The target is an SCP2 domain-containing protein from Actinomycetota.

Target sequence: MANFLTDEWFDAMIERAAGTIASPVITMTLQQTVTTDSTVVWHTIIAGGTVQIVRGEAATADVRLVTNLATAKGINDGTVSAQRAFLDGELQIGGDLNALMAAREALAGLTLFTP

Starting antibody Fv, numbered sequentially along each chain: VH: QVQLQESGPGLVKPSETLSLTCTVSGGPIDDFFVSWGWIRQPPGKGLEWIGSIFFEEPIFYNPSLKSRVTISVDTSKNQFSLKMNSMTAADTAVYYCARWVLKFEDFSHPGLYYSYSYWGQGTLVTVSS VL: QSALTQPPSVSGAPGQRVAISCTGSSAFIGASNNVHWYQQLPRTAPKLLIYGNNNRPSGVPDRFSGSQSGTSASLVITGLQPEDEADYFCQSREKSTYLEVFGTGTKVTVL

A model of the two together, with the target as the first chain:
């Protein structure tokens, strides 16, 4: 996998999302934010049986994830538990959490964590 | 609707090991936003937390019981379990399993808003020779 | 001794106000730690009554209210009803360790 949060990493993630098949009954937009000096934002759209990753802020999001760079790197490389980071407040998750859980199969390998 | 049901022996001999299982229906046990707890209540007395388990491994135990308690999850059966070694008469109690819900009400106020929202009906465990 | 202490019993006539205190160390009751309350009717499992100091789940009457100040929390029942006769427990989960403690319990008697 390309280095985390680089342009190459995003290109790989966008391609992986385009190849993912989702249940046609799942509709959800997830926005992810990693706070750094230049804060990185992207969003994942699940609709009509497909998945799409788009860089930048969503116009609207059903679910938002916010974390810092050190925590994001630790979750990405497996040295930090996402659930522990959430419980400790280092990973903030808000919005329609039932929609997030319903979408977890489609999000596998496409997010900071699989719920 | 999520439901919890305790199962296991109602009678245990002193020094033996208690083994209880909580079967969860109406929702998955592998929910990122939920923790699962065991609580007991000796007859006529108060509630004592035994321990809690989160899907991704964080397990927390009451320090006074930790040396003889093990909590585990079996996701294939949608169950979580309690083992308690070296039972004595003081361990006679109703044992409850319960579900702690971790929810945010909106994004601008992230935090833990619910607590033990769902309880099993309880199972009496008597420790007697 | 339990880390959360409640009076053993309180009583009131129908229509009256009763209050139940829950006191503990700053590890379990403080600005960052939430207190939850459970009602336990005779021979039944506990039921969540108040969460996050002062929030009522759907279906809990508005005569039940909770508050927290300093290292003390309070459950107040106004307009006391005969069906409110039960045991009441406060509870906290310590934020940094996730250790949980239930209060010593209070029996409410309706006279």
């Amino acid at each position: 996998m390309a280095n985390f949060l680089t342009d190459e990493w995003f290109d790989a993630m966008i391609e992986r999302a385009a190849g993912t098949i989702a249940s046609p009954v799942i509709t959800m937009t997830l926005q992810q934010t990693v706070t750094t000096d230049s804060t990185v934002v992207w969003h994942t759209i699940i609709a009509g049986g497909t998945v799409q990753i788009v860089r930048g802020e969503a116009a609207t999001a059903d679910v938002r994830l916010v974390t810092n760079l050190a925590t994001a790197k630790g979750i990405n490389d497996g040295t930090v538990s996402a659930q522990r980071a959430f419980l400790d407040g280092e990973l903030q998750i808000g919005g329609d959490l039932n929609a997030l859980m319903a979408a977890r199969e489609a999000l596998a390998g496409l997010t900071l964590f699989t719920p | 609707q999520v439901q919890l049901q305790e199962s296991g022996p109602g009678l245990v001999k002193p020094s033996e090991t208690l083994s209880l299982t909580c079967t969860v229906s109406g929702g998955p046990i592998d929910d990122f936003f939920v923790s699962w707890g065991w609580i007991r209540q000796p007859p006529g007395k108060g509630l004592e937390w035994i321990g809690s388990i989160f899907f991704e491994e964080p397990i927390f135990y009451n320090p006074s019981l930790k040396s003889r308690v093990t909590i585990s999850v079996d996701t294939s059966k949608n169950q979580f379990s309690l083992k308690m070694n070296s039972m004595t008469a003081a361990d006679t109690a109703v044992y409850y399993c319960a579900r702690w819900v971790l929810k945010f009400e909106d994004f601008s106020h992230p935090g833990l808003y619910y607590s033990y929202s769902y309880w099993g009906q309880g199972t009496l465990v008597t420790v007697s020779s | 001794q339990s880390a959360l202490t409640q009076p053993p019993s309180v009583s009131g006539a129908p229509g009256q106000r009763v209050a139940i205190s829950c006191t503990g160390s700053s590890a379990f009751i403080g600005a960052s730690n939430n207190v939850h309350w459970y009602q336990q009717l005779p021979r039944t499992a506990p039921k969540l009554l108040i969460y996050g100091n002062n929030n009522r789940p759907s279906g809990v009457p508005d005569r039940f209210s909770g508050s927290q100040s300093g290292t003390s929390a309070s459950l107040v029942i106004t307009g006391l009803q005969p069906e409110d006769e039960a045991d009441y427990f406060c509870q906290s989960r310590e934020k940094s360790t996730y250790l949980e403690v239930f209060g010593t319990g209070t029996k409410v008697t309706v006279l």

Every structure and outcome here is a computed prediction, and none has been confirmed by experiment.

Heavy-chain P58, in CDR-H2, makes no lasting contact with the target. Would P58I improve predicted binding?

Result: Yes, and this variant becomes the incumbent. The isoleucine rests against Q83, R84 and L87 on a target helix. Nearby, heavy-chain F55 reaches target Q83, F60 reaches L87, and E56 hydrogen-bonds to S81. A branched hydrocarbon probably suits the leucine and the polar residues' aliphatic stems, and removing proline may also let the loop settle.

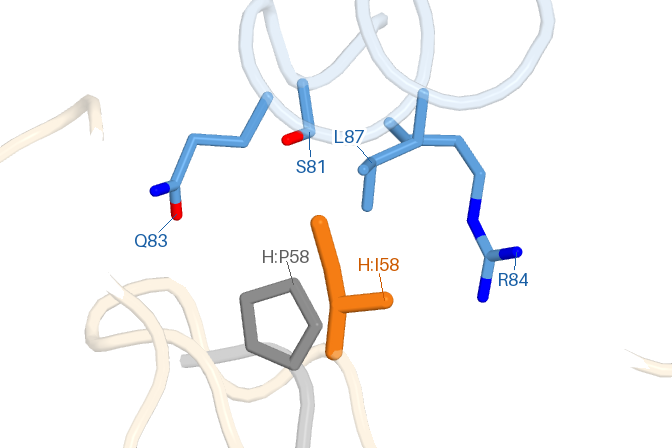
Heavy-chain P58I beside target S81, Q83, R84 and L87, with the old side chain gray, the new one orange and target residues blue. In every panel, a dashed line is a polar contact in that particular model; the text counts only contacts that most of the models share.

Heavy-chain I58 lies against that helix, F60 touches target L87, and L102 touches target F86. How do I58K, F60L and L102F together compare with the incumbent?

Result: They probably underperform it by a wide margin. No reliable complex is predicted, so there are no new contacts to read. A lysine beside target R84 could be repelled, but any of the three edits may be responsible.

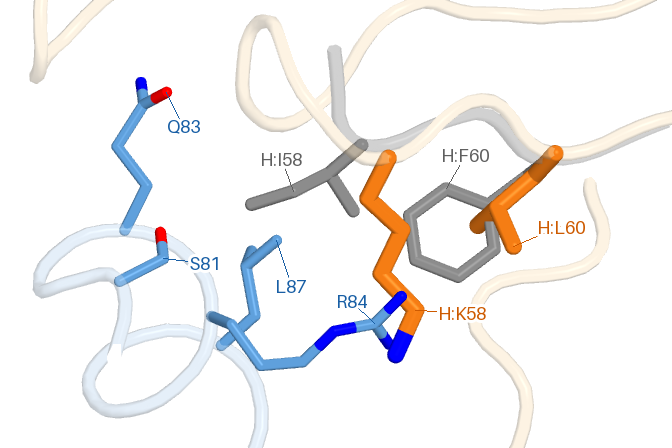
Heavy-chain I58K and F60L, overlaid on the earlier pose, near target Q83, R84 and L87.

Heavy-chain F104, in CDR-H3, contacts target I93 and L97. Is the binder improved by F104I?

Result: It appears not; predicted binding hardly changes, and the incumbent stays. The isoleucine keeps L97 and loses I93, while heavy-chain D30 gains a salt bridge to target R104 and D31 meets target M101. The aromatic ring seems dispensable here.

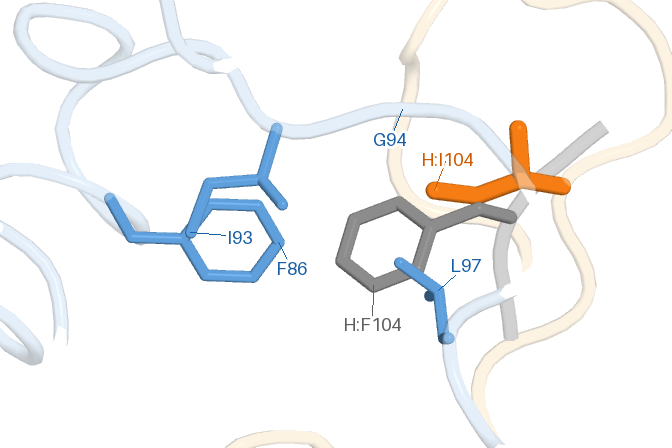
Heavy-chain F104I near target F86, I93 and L97.

Heavy-chain F55 touches target Q83, I58 covers Q83, R84 and L87, and F107 spreads across target A61, D62, R64, G94 and G95. Would we gain by swapping the incumbent for a variant with F55Q, I58H and F107L?

Result: No, a large predicted setback. Q55 only grazes target Q83 and P115. H58 keeps Q83 and hydrogen-bonds to S81 but leaves R84 and L87, and L107 reaches just R64 and V66. Heavy-chain E56 also loses its hydrogen bonds to target S81 and Q83. Reduced nonpolar coverage and a disrupted polar network plausibly share the blame.

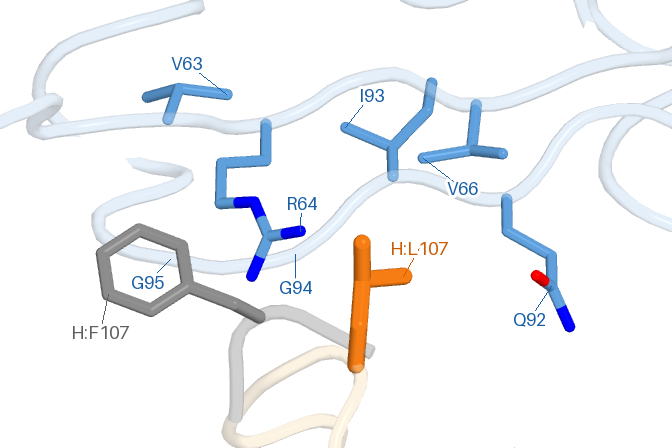
Heavy-chain F107L near target R64, V66, G94 and G95.

Light-chain S32, L99 and E100 have no regular target contact, unlike heavy-chain I58 on its helix. How does heavy-chain I58D fare alongside light-chain S32G, L99F and E100D?

Result: It probably falls far below the incumbent, and the model cannot place the binder with confidence. Aspartate might seem a partner for target R84, but it is a poor neighbor for L87. Lysine, histidine and aspartate at heavy-chain 58 all accompany large losses, suggesting a nonpolar preference, though none is tested alone.

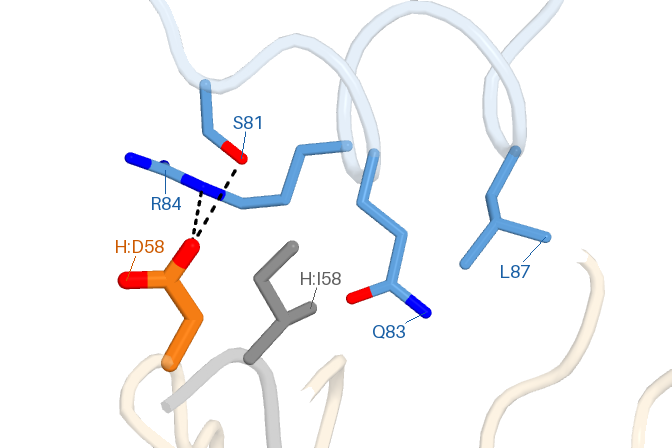
Heavy-chain I58D near target Q83, R84 and L87.

In CDR-H3, heavy-chain P110 sits clear of the target and L112 touches target F86. Is the binder improved by P110N with L112K?

Result: It appears so, and the prediction makes this the new incumbent. Neither new residue holds a target contact. Elsewhere, heavy-chain D30 forms a salt bridge with target R104 and E56 hydrogen-bonds to the backbone of target A82, while heavy-chain F104 leaves target I93. The effect may come through loop shape, since the edited residues' contacts do not explain it.

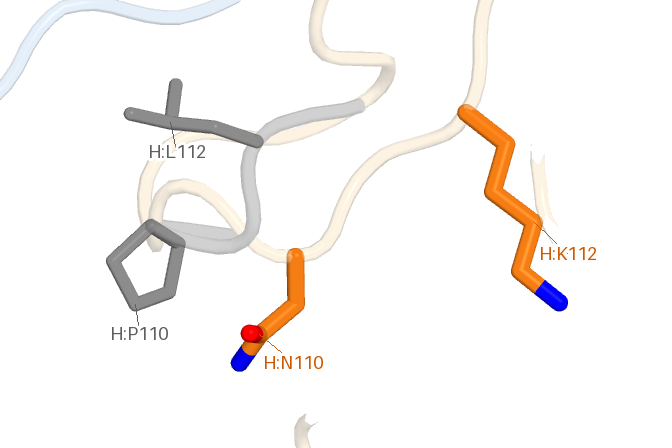
Heavy-chain L112K and P110N, with the old binder overlaid on the new pose and no target residue close enough to draw.

Heavy-chain F55 leans on target Q83, F104 touches target L97, and E105 has no stable partner. Would a variant with F55K, F104I and E105I do better than the incumbent?

Result: Yes, a predicted improvement, and all three edits carry forward. K55 hydrogen-bonds through its backbone to target Q83 and also bonds to the backbone of T114 and P115, despite the like charge of target R104 nearby. I104 loses contact, but I105 settles against target F86 and L97, and light-chain Y98 gains a hydrogen bond to target D88. Lysine's reach toward the target's tail and a hydrocarbon replacing an acid beside a greasy patch could both help, but neither is isolated.

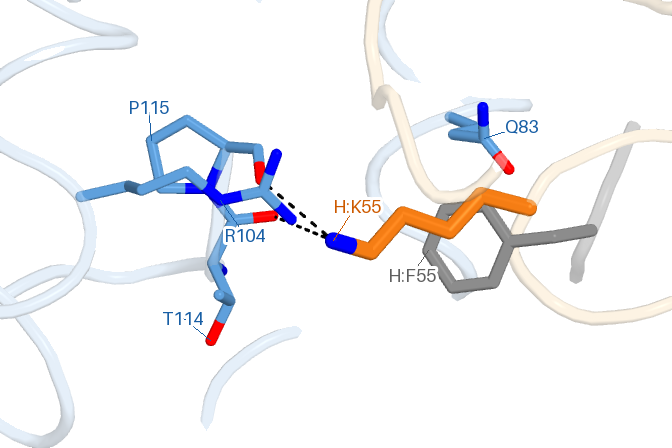
Heavy-chain F55K near target Q83, R104, T114 and P115.

Heavy-chain N110 brushes target D96 and N98, while light-chain Y98 lies against target L87 and hydrogen-bonds to D88. How do heavy-chain N110T and light-chain Y98A affect the binder?

Result: The variant probably underperforms the incumbent and is dropped. Neither replacement keeps a target contact. The tyrosine is the likelier loss, since alanine offers neither a ring for the leucine nor a hydroxyl for the aspartate, although the edits are not separated.

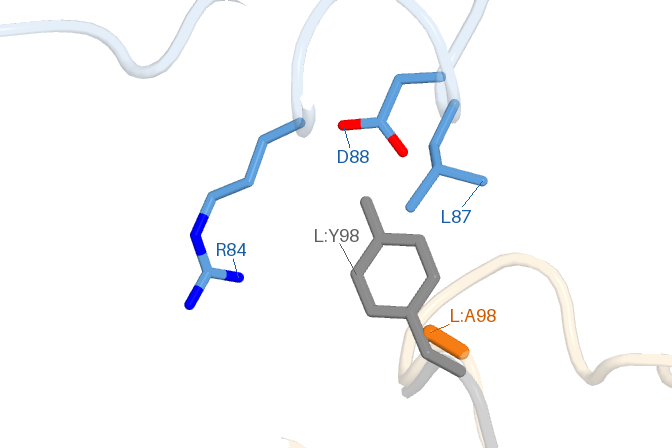
Light-chain Y98A near target R84, L87 and D88.

Heavy-chain S108 does not engage the target. Is the binder improved by S108E?

Result: It appears not; the prediction is about level and the incumbent stands. The glutamate finds no partner either, which probably explains why the added charge is tolerated.

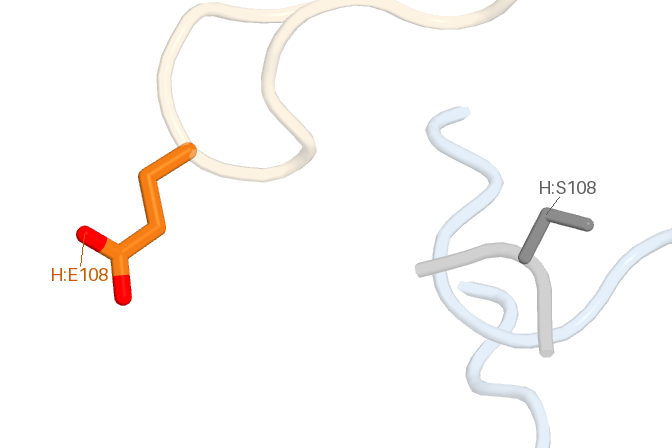
Heavy-chain S108E, with the old binder overlaid on the new pose and no target residue within drawing range.

Heavy-chain I105 sits against target F86 and L97. Would trading the incumbent for the I105M variant strengthen modelled binding?

Result: No, it is a lateral change, and isoleucine stays. Methionine keeps those contacts and adds target I93. This patch seems to accept either hydrophobic shape, and an extra contact need not bring a gain.

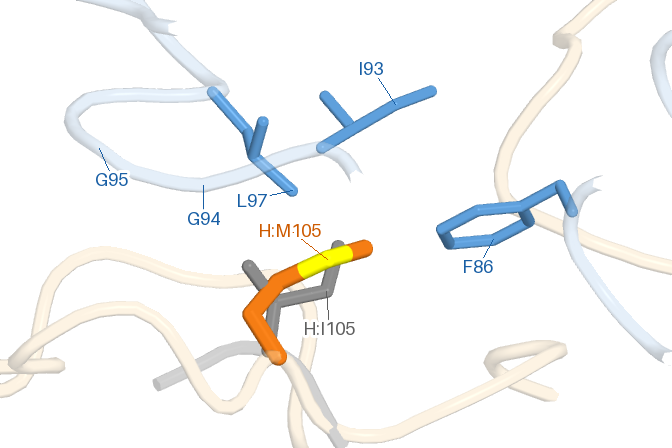
Heavy-chain I105M near target F86, I93 and L97.

Heavy-chain F33, in CDR-H1, nestles among target F86, I93, L97, L100 and M101, while light-chain R93 skims target L87. How does heavy-chain F33L with light-chain R93M compare?

Result: It probably does far worse than the incumbent. The leucine retains only target L97 and M101, light-chain M93 makes no lasting contact, and heavy-chain D31 loses target M101. An underfilled hydrophobic pocket is the likely cause, though the light-chain edit may contribute.

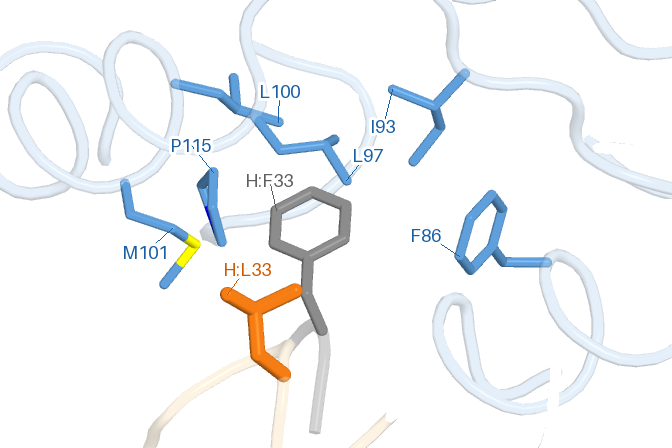
Heavy-chain F33L among target F86, I93, L97, L100 and M101.

With heavy-chain F33 still occupying that pocket in the incumbent, is the binder improved by F33Y alone?

Result: It appears not; predicted binding worsens sharply. Tyrosine keeps target F86, L97 and M101 but loses I93 and L100, and heavy-chain D31 again parts from target M101. The pocket probably has neither room nor a partner for the hydroxyl. Taken with the leucine variant, this suggests it selects for both size and nonpolarity.

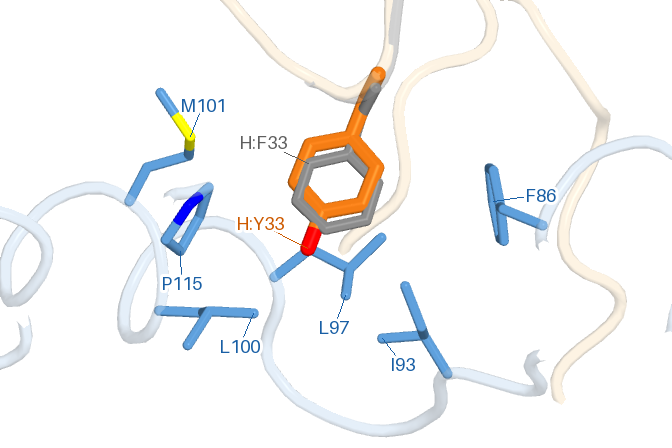
Heavy-chain F33Y among target F86, I93, L97, L100 and M101.

Heavy-chain L102 contacts target F86 and L87, whereas heavy-chain V101 and light-chain S32 make no regular contact. Would heavy-chain V101T and L102I with light-chain S32N improve on the incumbent?

Result: No, the predicted move is sideways, and the incumbent remains. I102 keeps only target F86, and the other new residues stay out of contact. Heavy-chain K112 now meets target F86 and Y114 meets L87, perhaps compensating.

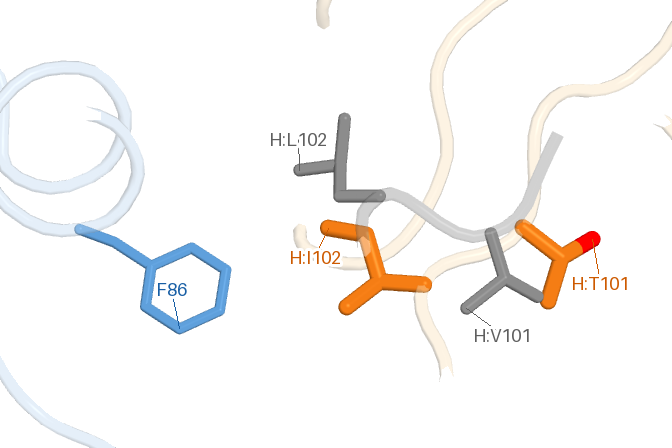
Heavy-chain L102I and V101T near target F86, with the old binder overlaid on the new pose.

Heavy-chain F54 rests on target Q83 and L87, and L102 on F86 and L87, while heavy-chain S108 and light-chain E94 stand apart from the target. How do heavy-chain F54Y, L102I and S108E perform with light-chain E94D?

Result: They probably outperform the incumbent, and all four are kept. Y54 preserves the phenylalanine's contacts, I102 holds target F86, and the two acids remain unengaged. Heavy-chain Y113 gains a hydrogen bond to the backbone of target L87, and light-chain Y98 gains one to that of D88. These may account for the gain. S108E is neutral alone and L102I appears in a neutral variant, which hints at F54Y or E94D, but a combined effect is possible.

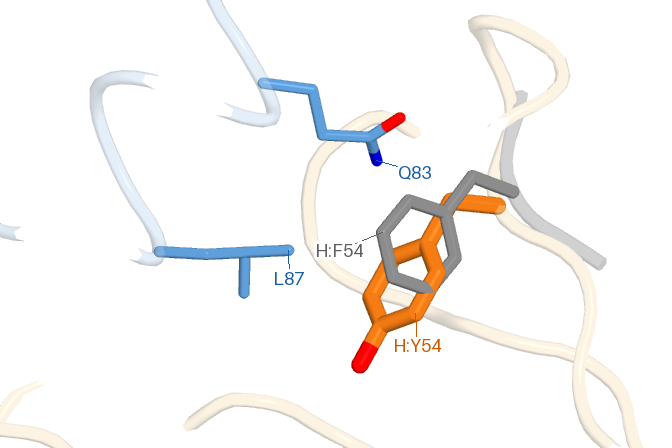
Heavy-chain F54Y beside target Q83 and L87.

Heavy-chain D30 holds target R104 by a salt bridge and a backbone hydrogen bond. Heavy-chain F32 fits among target A82, Q83, F86, I93, F113 and P115, its backbone bonded to Q83. Heavy-chain G111 grazes target Q92, and light-chain R93 grazes L87. Is the binder improved by heavy-chain D30P, F32Y and G111A with light-chain R93K?

Result: It appears not; predicted binding falls steeply, no dependable pose emerges, and the incumbent stays. Proline cannot form the salt bridge, and tyrosine brings a hydroxyl to a largely nonpolar site. Either could be costly, but the four edits cannot be disentangled.

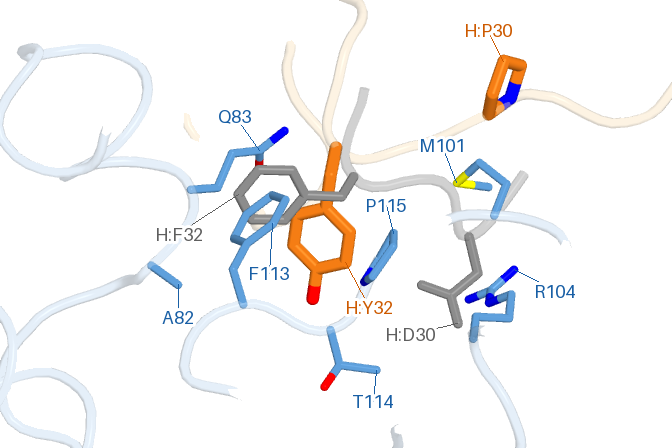
Heavy-chain F32Y and D30P near target A82, Q83, R104, F113 and P115.

The best design overall carries heavy-chain F54Y, F55K, P58I, L102I, F104I, E105I, S108E, P110N and L112K, plus light-chain E94D. It is predicted to bind far better than the starting antibody, with a confidently modelled interface.

Final sequence: VH: QVQLQESGPGLVKPSETLSLTCTVSGGPIDDFFVSWGWIRQPPGKGLEWIGSIYKEEIIFYNPSLKSRVTISVDTSKNQFSLKMNSMTAADTAVYYCARWVIKIIDFEHNGKYYSYSYWGQGTLVTVSS VL: QSALTQPPSVSGAPGQRVAISCTGSSAFIGASNNVHWYQQLPRTAPKLLIYGNNNRPSGVPDRFSGSQSGTSASLVITGLQPEDEADYFCQSRDKSTYLEVFGTGTKVTVL

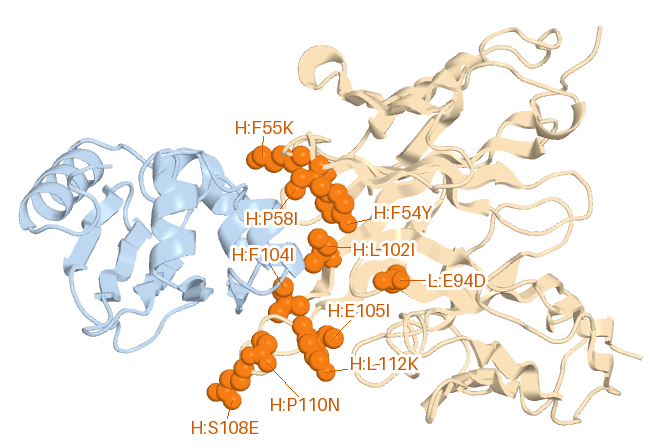
The whole final complex, with the target pale blue, the binder pale orange and side chains that differ from the start as orange spheres.

What does this target want from a binder? The predictions favor nonpolar coverage of the surface formed by target F86, I93, L97, L100 and M101. Heavy-chain F32 and F33 anchor there, with the clearest evidence for phenylalanine at 33. CDR-H3 adds more adaptable hydrophobic contacts: in the final model, I102 meets target F86, I104 takes over the patch from I105, and F107 covers the strands around target R64, V66 and G94.

Along the target's Q83–D88 helix, the predictions favor isoleucine at heavy-chain 58, an aromatic ring at heavy-chain 54, and tyrosines at heavy-chain 113 and light-chain 98 that combine nonpolar contact with hydrogen bonds. Around the rim, they favor heavy-chain D30 paired with target R104, K55 reaching the target's tail, and E56 bonded to target S81–Q83.

They argue against adding a hydroxyl at heavy-chain 33. Less certainly, because those edits come in groups, they also disfavor a smaller residue there, polar or charged residues at heavy-chain 58, loss of light-chain Y98, and disturbing heavy-chain D30, F32 or F107.